Tuning a nanobody against a BPSL0067 family protein

An arginine on a beta strand was the landmark of this site, with nonpolar patches and exposed backbone nearby. The target was a BPSL0067 family protein from Pseudomonadota, possibly a single domain of it, and the binder was a 122-residue nanobody. All structures and binding effects here were computed, and none was measured.

Target sequence: MRHILANATTYSRKRFPNAKGHTECVEFIRQTLNAPNTAVWREGMKIVKVAPGQTDPVPPGTAIATFVGGRYPQHGSTGKHAAIYLGQDASGIQVMDQWNSQNQVRRRTIYWHPHSGGLSNDANAFSVIEW

Starting nanobody: QVQLVESGGGSAQPGGSLRLSCAVSGSISEIFVLGWFRQAPGKQRELVARIDTEDDDTNYADSVKGRFTISRDNGWNTVYLQSNSLKPEDSAVYYCNVFLVLENTNAVYNYWGQGTQVTVSS

A model of the two together, with the target as the first chain:
């Protein structure tokens, strides 16, 4: 089942730290959607570029993440990210997300064709989170 | 309701300049991204330039880098495309595109203008 955060844009500049005070990307999802442990997360619909004139099948506010083998990575610090999807355009997707150095939720563009190889910066690396 | 009104299109000679404008109005809570796309006959609509309101981050098609500049007014009510050193290859219909949040529903939408023709003589 996919999960949608109502009024997602109102979370701009809010902070969702873990017990250690770290604003990890998954904490935004966990605290706003009452999400379970990430080991339970499963890969849903892939985020794909929608052709001009077609309806985007992913609603604004949908929780999305990077997945490997249909699972959210449980090891390592690279190649994993979670965010709230707002929509897309020809350049990329619009998300709300946080991470430690950002220290708060902000809106940003994740591009379809990033200059770096990091999955958290590649719009094609994201899928809907299901649990 | 949201309205996008494009202006500034027309004819130019090679090496000339045009300034396109897109006025954005309506019941809008927030504007996320403004941009310009173009479509020549028989070709797909392609990005020309875009600007993200969060950080003024810009993105340009390689074919226009250094010649075209996207800008906006302080209120994000108008987005501009200053198109310098125009080439015949720049001839196309230019579309304004805005990604925004509607005031009443907090819904997120992607809006397109009706287009304005730019023609650069060969």

Numbering runs sequentially along each chain, without an antibody scheme. The arginine was target R107, and in the starting model it met binder F32 from CDR1 and D52, T53 and E54 from CDR2. Binder R50 lay against target T109 and Y111, while CDR3 covered target P60, L86, G87 and Q94. Each step was made on the working design, meaning the best so far, and compared with it.

Step 1 was D52E, with which the binder was predicted to bind much less avidly. Binder D52 had formed a salt bridge with target R107, whereas the variant could not be placed reliably on the target. The charge was unchanged, so the extra methylene probably fitted poorly among the neighbors it had at this stage. The substitution was dropped.

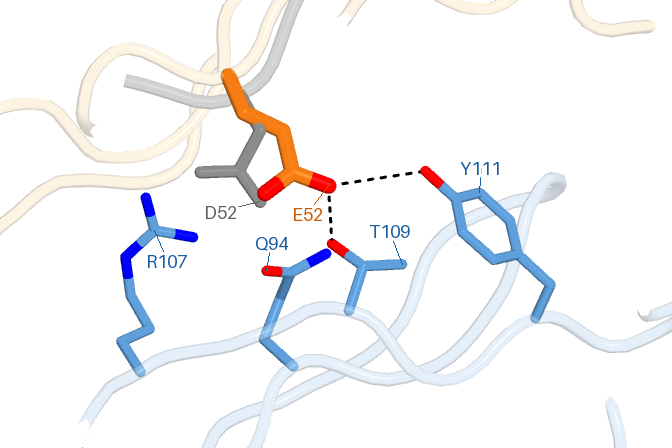
D52E near target Q94, R107, T109 and Y111, with the old side chain gray, the new one orange and target residues blue. The close-ups each come from a single predicted structure, whose polar contacts are dashed; only those that persist from model to model count as bonds in the text.

Step 2 was F99P, and the computed association was strongly disfavored relative to the working design. In CDR3, F99 had rested against target G87 and Q94, but the proline variant had no trustworthy binding mode. A glycine leaves room for a ring to lie close to the strand. Proline removed that ring and constrained the backbone, and either could have hurt. F99 stayed.

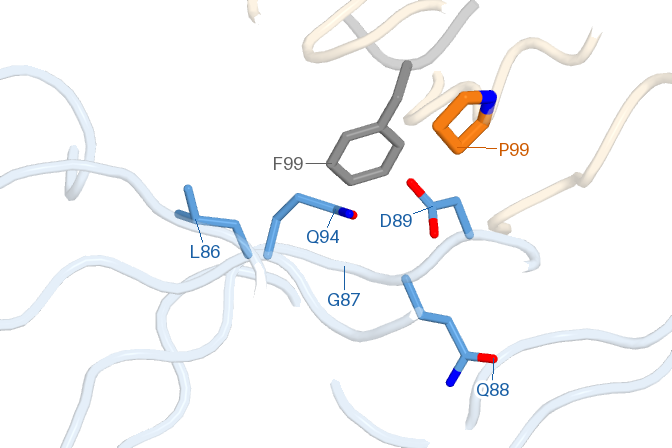
F99P beside target L86, G87, Q88, D89 and Q94.

Step 3 was E103L, and the binder carrying it bound better in the prediction. E103, in CDR3, had no steady partner, and leucine only grazed target T9. Elsewhere, binder V101 gained contact with T9, L47 reached target A90 and R50 formed a salt bridge with target D89, while N106 lost its hydrogen bond to target N7. The benefit may have come from this resettling more than from the leucine's own contact. E103L entered the working design.

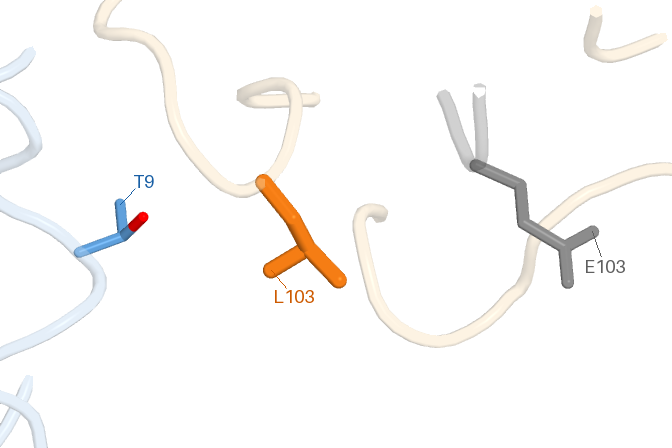
E103L near target T9, with the old binder laid onto the new pose.

Step 4, F99G/V108P, was expected to weaken the complex greatly. Binder F99 had covered target G87 and Q94, and V108 had touched target P60. With both replaced, no dependable complex emerged. Lost nonpolar surface and an altered CDR3 backbone were plausible causes, but the two substitutions could not be judged separately. Neither was kept.

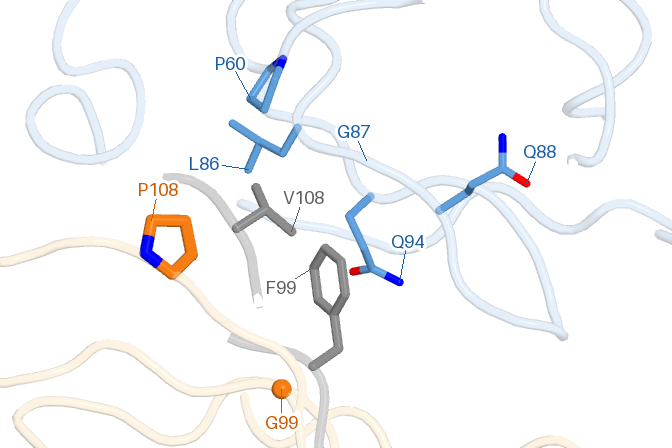
F99G/V108P near target P60, L86, G87 and Q94, with the variant laid onto the earlier design's pose.

Step 5 was V33N/D52E, with which the modelled binder held the target more avidly. V33, in CDR1, had only brushed target D89, Q94 and R107, whereas asparagine hydrogen-bonded to target T109. E52 kept the bond that D52 had by then made to T109, but gave up the R107 salt bridge. Binder L47 and R50 gained contacts with target S91, and F37 left A90. Binder F32 gained Q94 but lost T9 and its backbone bond to R107.

Since D52E alone had fared badly, its effect apparently depended on context, perhaps the new polar neighbor, though L103 had also arrived in between. Both substitutions were carried forward.

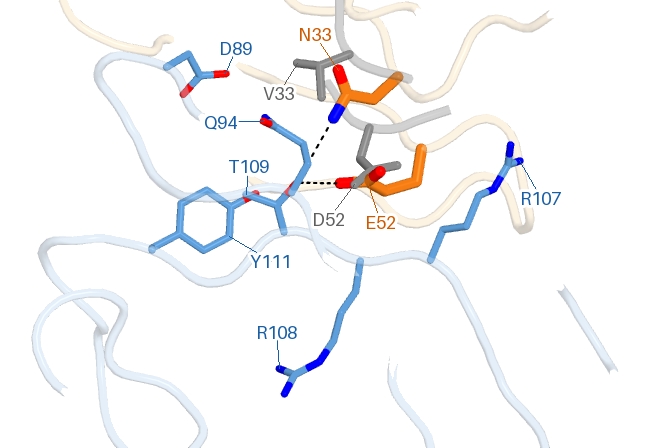
V33N/D52E among target D89, Q94, R107, T109 and Y111.

Step 6 was E54Q, and the predicted association was on par with the working design. Binder E54 had formed salt bridges with target R13, R106 and R107. Glutamine lost these, yet still lay along the arginines, hydrogen-bonded to target S12 and R107, and preserved the backbone bonds. Shape and hydrogen bonding therefore seemed to matter more here than charge. E54 was retained.

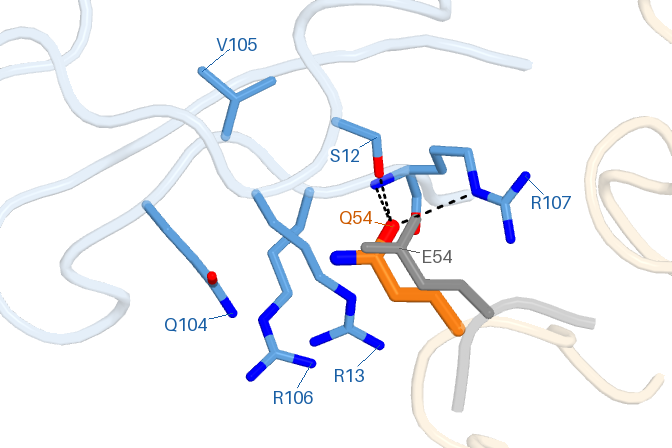
E54Q beside target S12, R13, R106 and R107.

Step 7 was V108N, and the binder carrying it was computed to bind better. Valine had leaned on target P60, while asparagine hydrogen-bonded to the backbone of target L86. Binder V101 also gained contact with L86, and N106 lost contact with target A6. A compact amide probably suited this exposed stretch of strand backbone better than a purely nonpolar group. V108N joined the working design.

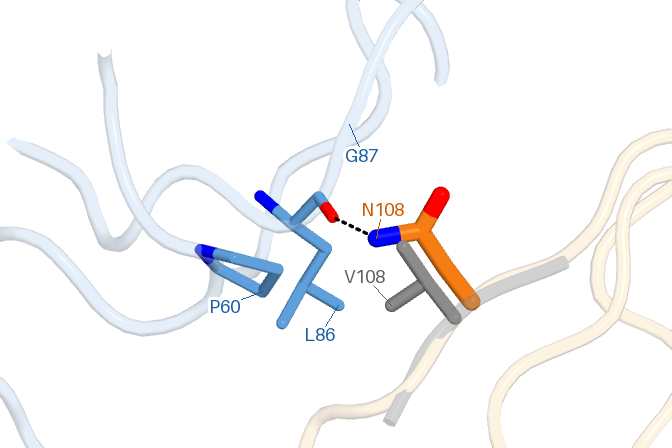
V108N next to target P60, L86 and G87.

Step 8, N33Q, was expected to weaken the complex. Glutamine bonded to target T109 just as asparagine had, but binder E52 lost its own bond to T109, and E54 no longer rested against target R106. The longer side chain may have crowded the neighboring CDR2 residues, so N33 stayed.

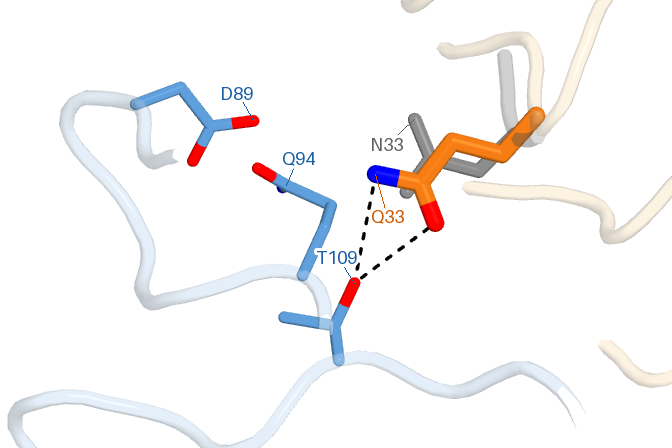
N33Q near target D89, Q94 and T109.

Step 9 was N108H, with which the binder was predicted to bind far less avidly. Histidine preserved the hydrogen bond to the target L86 backbone and added contact with P60 and G87. These contacts did not explain the drop, although a rigid ring may have been awkward where the smaller valine and asparagine had fitted. N108 remained.

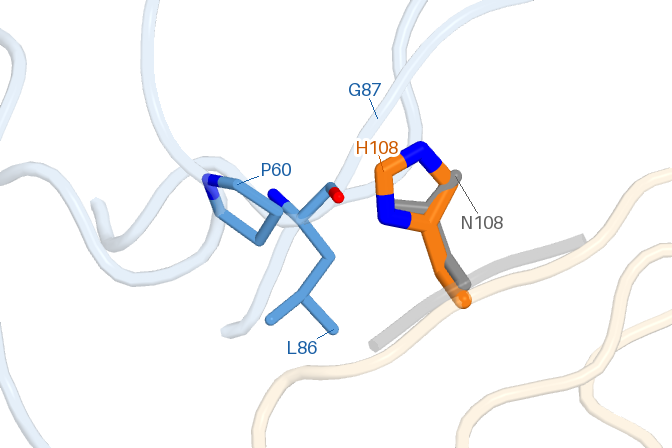
N108H next to target P60, L86 and G87.

Step 10 was F99M/L103N, and the modelled association was heavily disfavored. Methionine touched target G87 and Q94 as phenylalanine had, and N103 hydrogen-bonded to target T9, where leucine had only skimmed T9 and T10. Binder N110, however, lost its bond to the backbone of target Q88. CDR3 may have sat less well along the strand, but neither substitution could be singled out, and both were discarded.

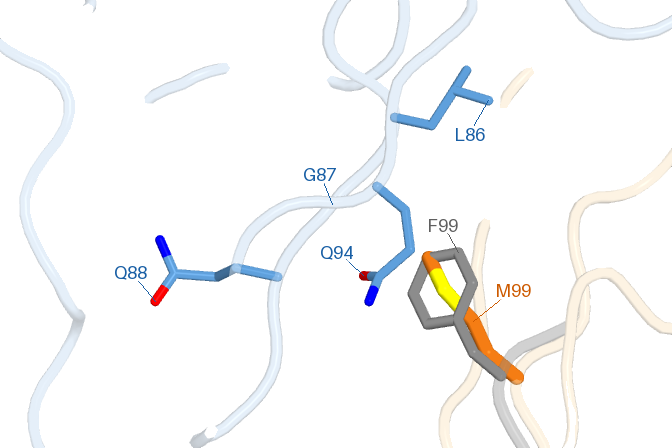
F99M against target L86, G87, Q88 and Q94.

Step 11 was T53I, and the binder carrying it bound much like the working design in the calculation. The CDR2 threonine had hydrogen-bonded to target R107, which isoleucine only just reached. Meanwhile binder I31 gained a backbone hydrogen bond to R107, possibly offsetting the loss. T53 was left in place.

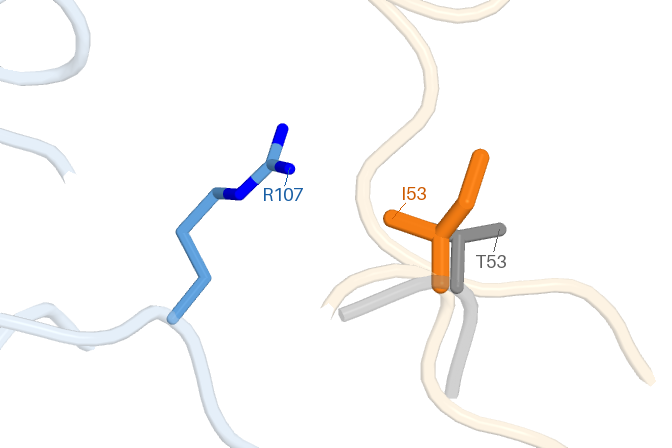
T53I beside target R107.

Step 12, E52Q, was expected to strengthen the complex. Glutamine kept the hydrogen bond to target T109. Binder F32 gained contact with target T9 and M96, and I31 gained a backbone bond to R107, although E54 lost its salt bridge to that arginine. E52 had been carrying a charge with no salt bridge to the target, so a neutral amide plausibly did the same job at a lower cost in shed water. E52Q was adopted.

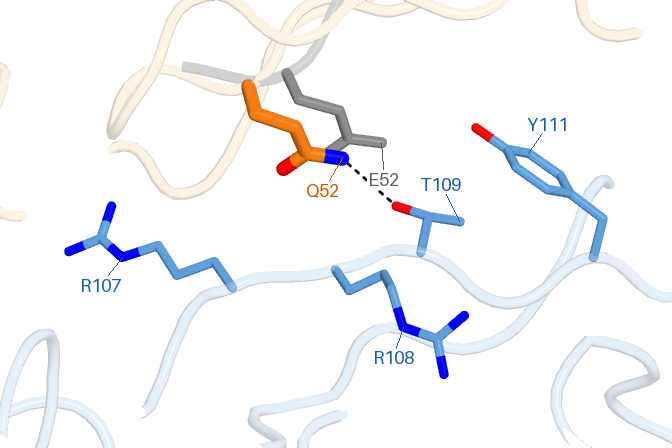
E52Q near target R107, R108, T109 and Y111.

Step 13 was N59L, with which the binder was predicted to bind less avidly. N59, in CDR2, had lain against target Y111, and leucine touched both Y111 and S91. Binder F37 regained target A90, and E54 gained salt bridges with R106 and R107. Across the interface, though, F99 lost contact with target L86 and N110 lost its bond to the Q88 backbone. The binder may have shifted at the expense of CDR3, and N59 was kept.

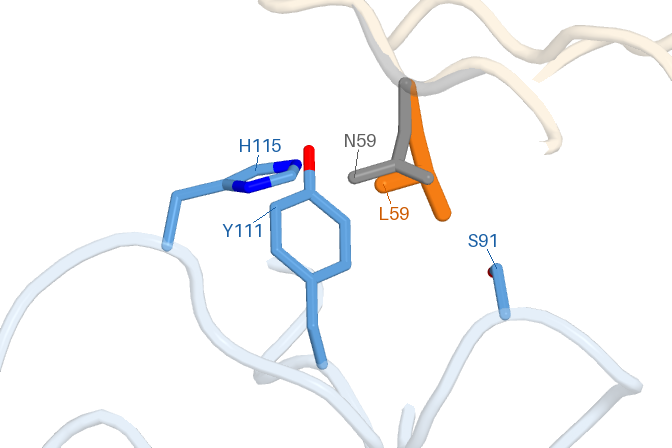
N59L near target S91, Y111 and H115, with the old binder laid onto the new pose.

Step 14 was F32G/D55T, and the computed association was sharply disfavored. Binder F32 had nestled among target T9, L86, M96 and R107, and D55 had formed a salt bridge with target R106. The variant had no reliable placement. It lacked both an aromatic anchor and an ion pair, and their shares of the damage were unclear. The pair was rejected.

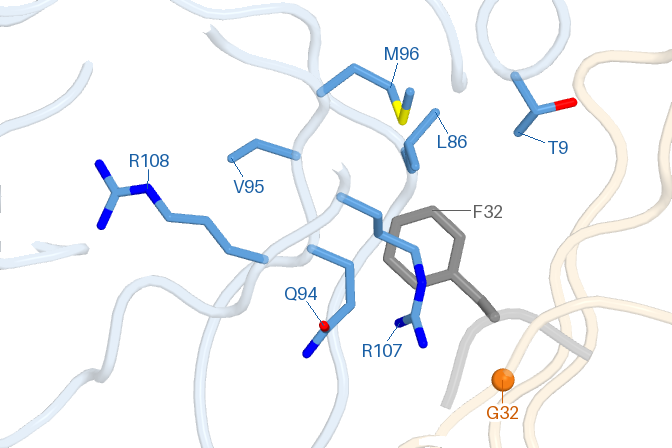
F32G among target T9, L86, M96 and R107.

Step 15 was F32D, and the binder carrying it bound far worse in the prediction. Aspartate still touched target R107 and formed a salt bridge with it, but no longer reached T9, L86 or M96. Binder I31 and T53 lost their hydrogen bonds to R107, and R50 swapped close packing for a hydrogen bond at target T109. An ion pair apparently could not replace a ring filling this largely nonpolar patch, so F32 stayed.

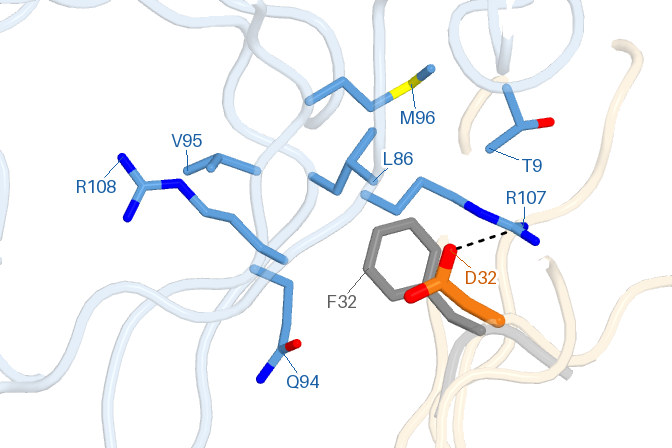
F32D among target T9, L86, M96 and R107.

Step 16, N106M, was expected to weaken the complex severely. In CDR3, N106 had hydrogen-bonded to the backbone of target L5, N7, A8 and P60. Methionine lay against N7, A8, T9 and P60 without those bonds, and binder I31 lost its backbone bond to R107. This niche seemed to need an amide to satisfy its exposed peptide groups. N106 was retained.

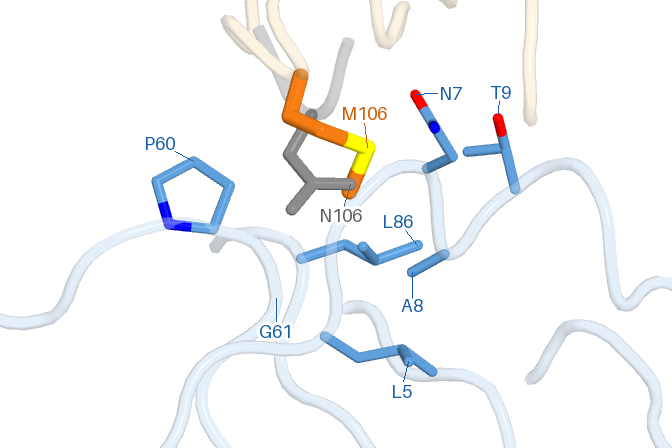
N106M among target L5, N7, A8, T9 and P60.

The best design overall came from step 12 and differed from the start by V33N/D52Q/E103L/V108N. It was predicted to bind far better than the starting nanobody, with a confidently modelled interface.

Final nanobody: QVQLVESGGGSAQPGGSLRLSCAVSGSISEIFNLGWFRQAPGKQRELVARIQTEDDDTNYADSVKGRFTISRDNGWNTVYLQSNSLKPEDSAVYYCNVFLVLLNTNANYNYWGQGTQVTVSS

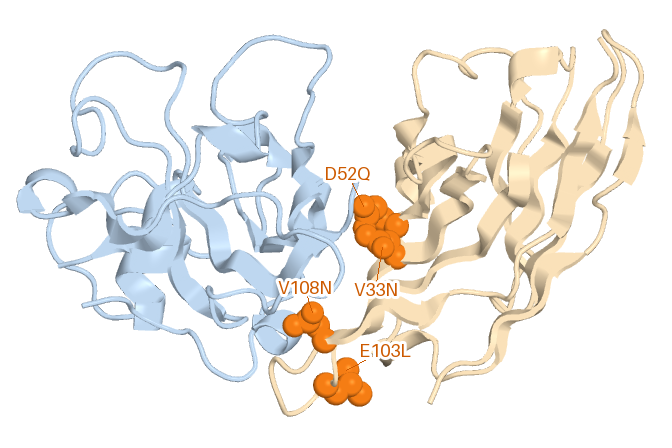
The whole final complex, with the target pale blue, the binder pale orange and side chains that differ from the start as orange spheres.

For this target, the predictions favor an aromatic residue at binder position 32, against target T9, L86, M96 and R107, and support keeping F99 over target L86, G87 and Q94. They favor neutral amides at the polar spots: binder N33 and Q52 at target T109, N108 at the L86 backbone, and N106 at the backbone of L5, N7, A8 and P60. Binder N110's bond to the target Q88 backbone also looks worth protecting, since two weaker variants lost it. Leucine is preferred to glutamate at binder position 103, while 53 tolerates isoleucine and 54 tolerates glutamine.

The predictions argue against proline at binder position 99, aspartate at 32, leucine at 59, methionine at 106, and the larger glutamine at 33 or histidine at 108. Despite the target's arginines, they give little reason to add negative charge, and favor well-sized side chains that leave neighboring contacts intact.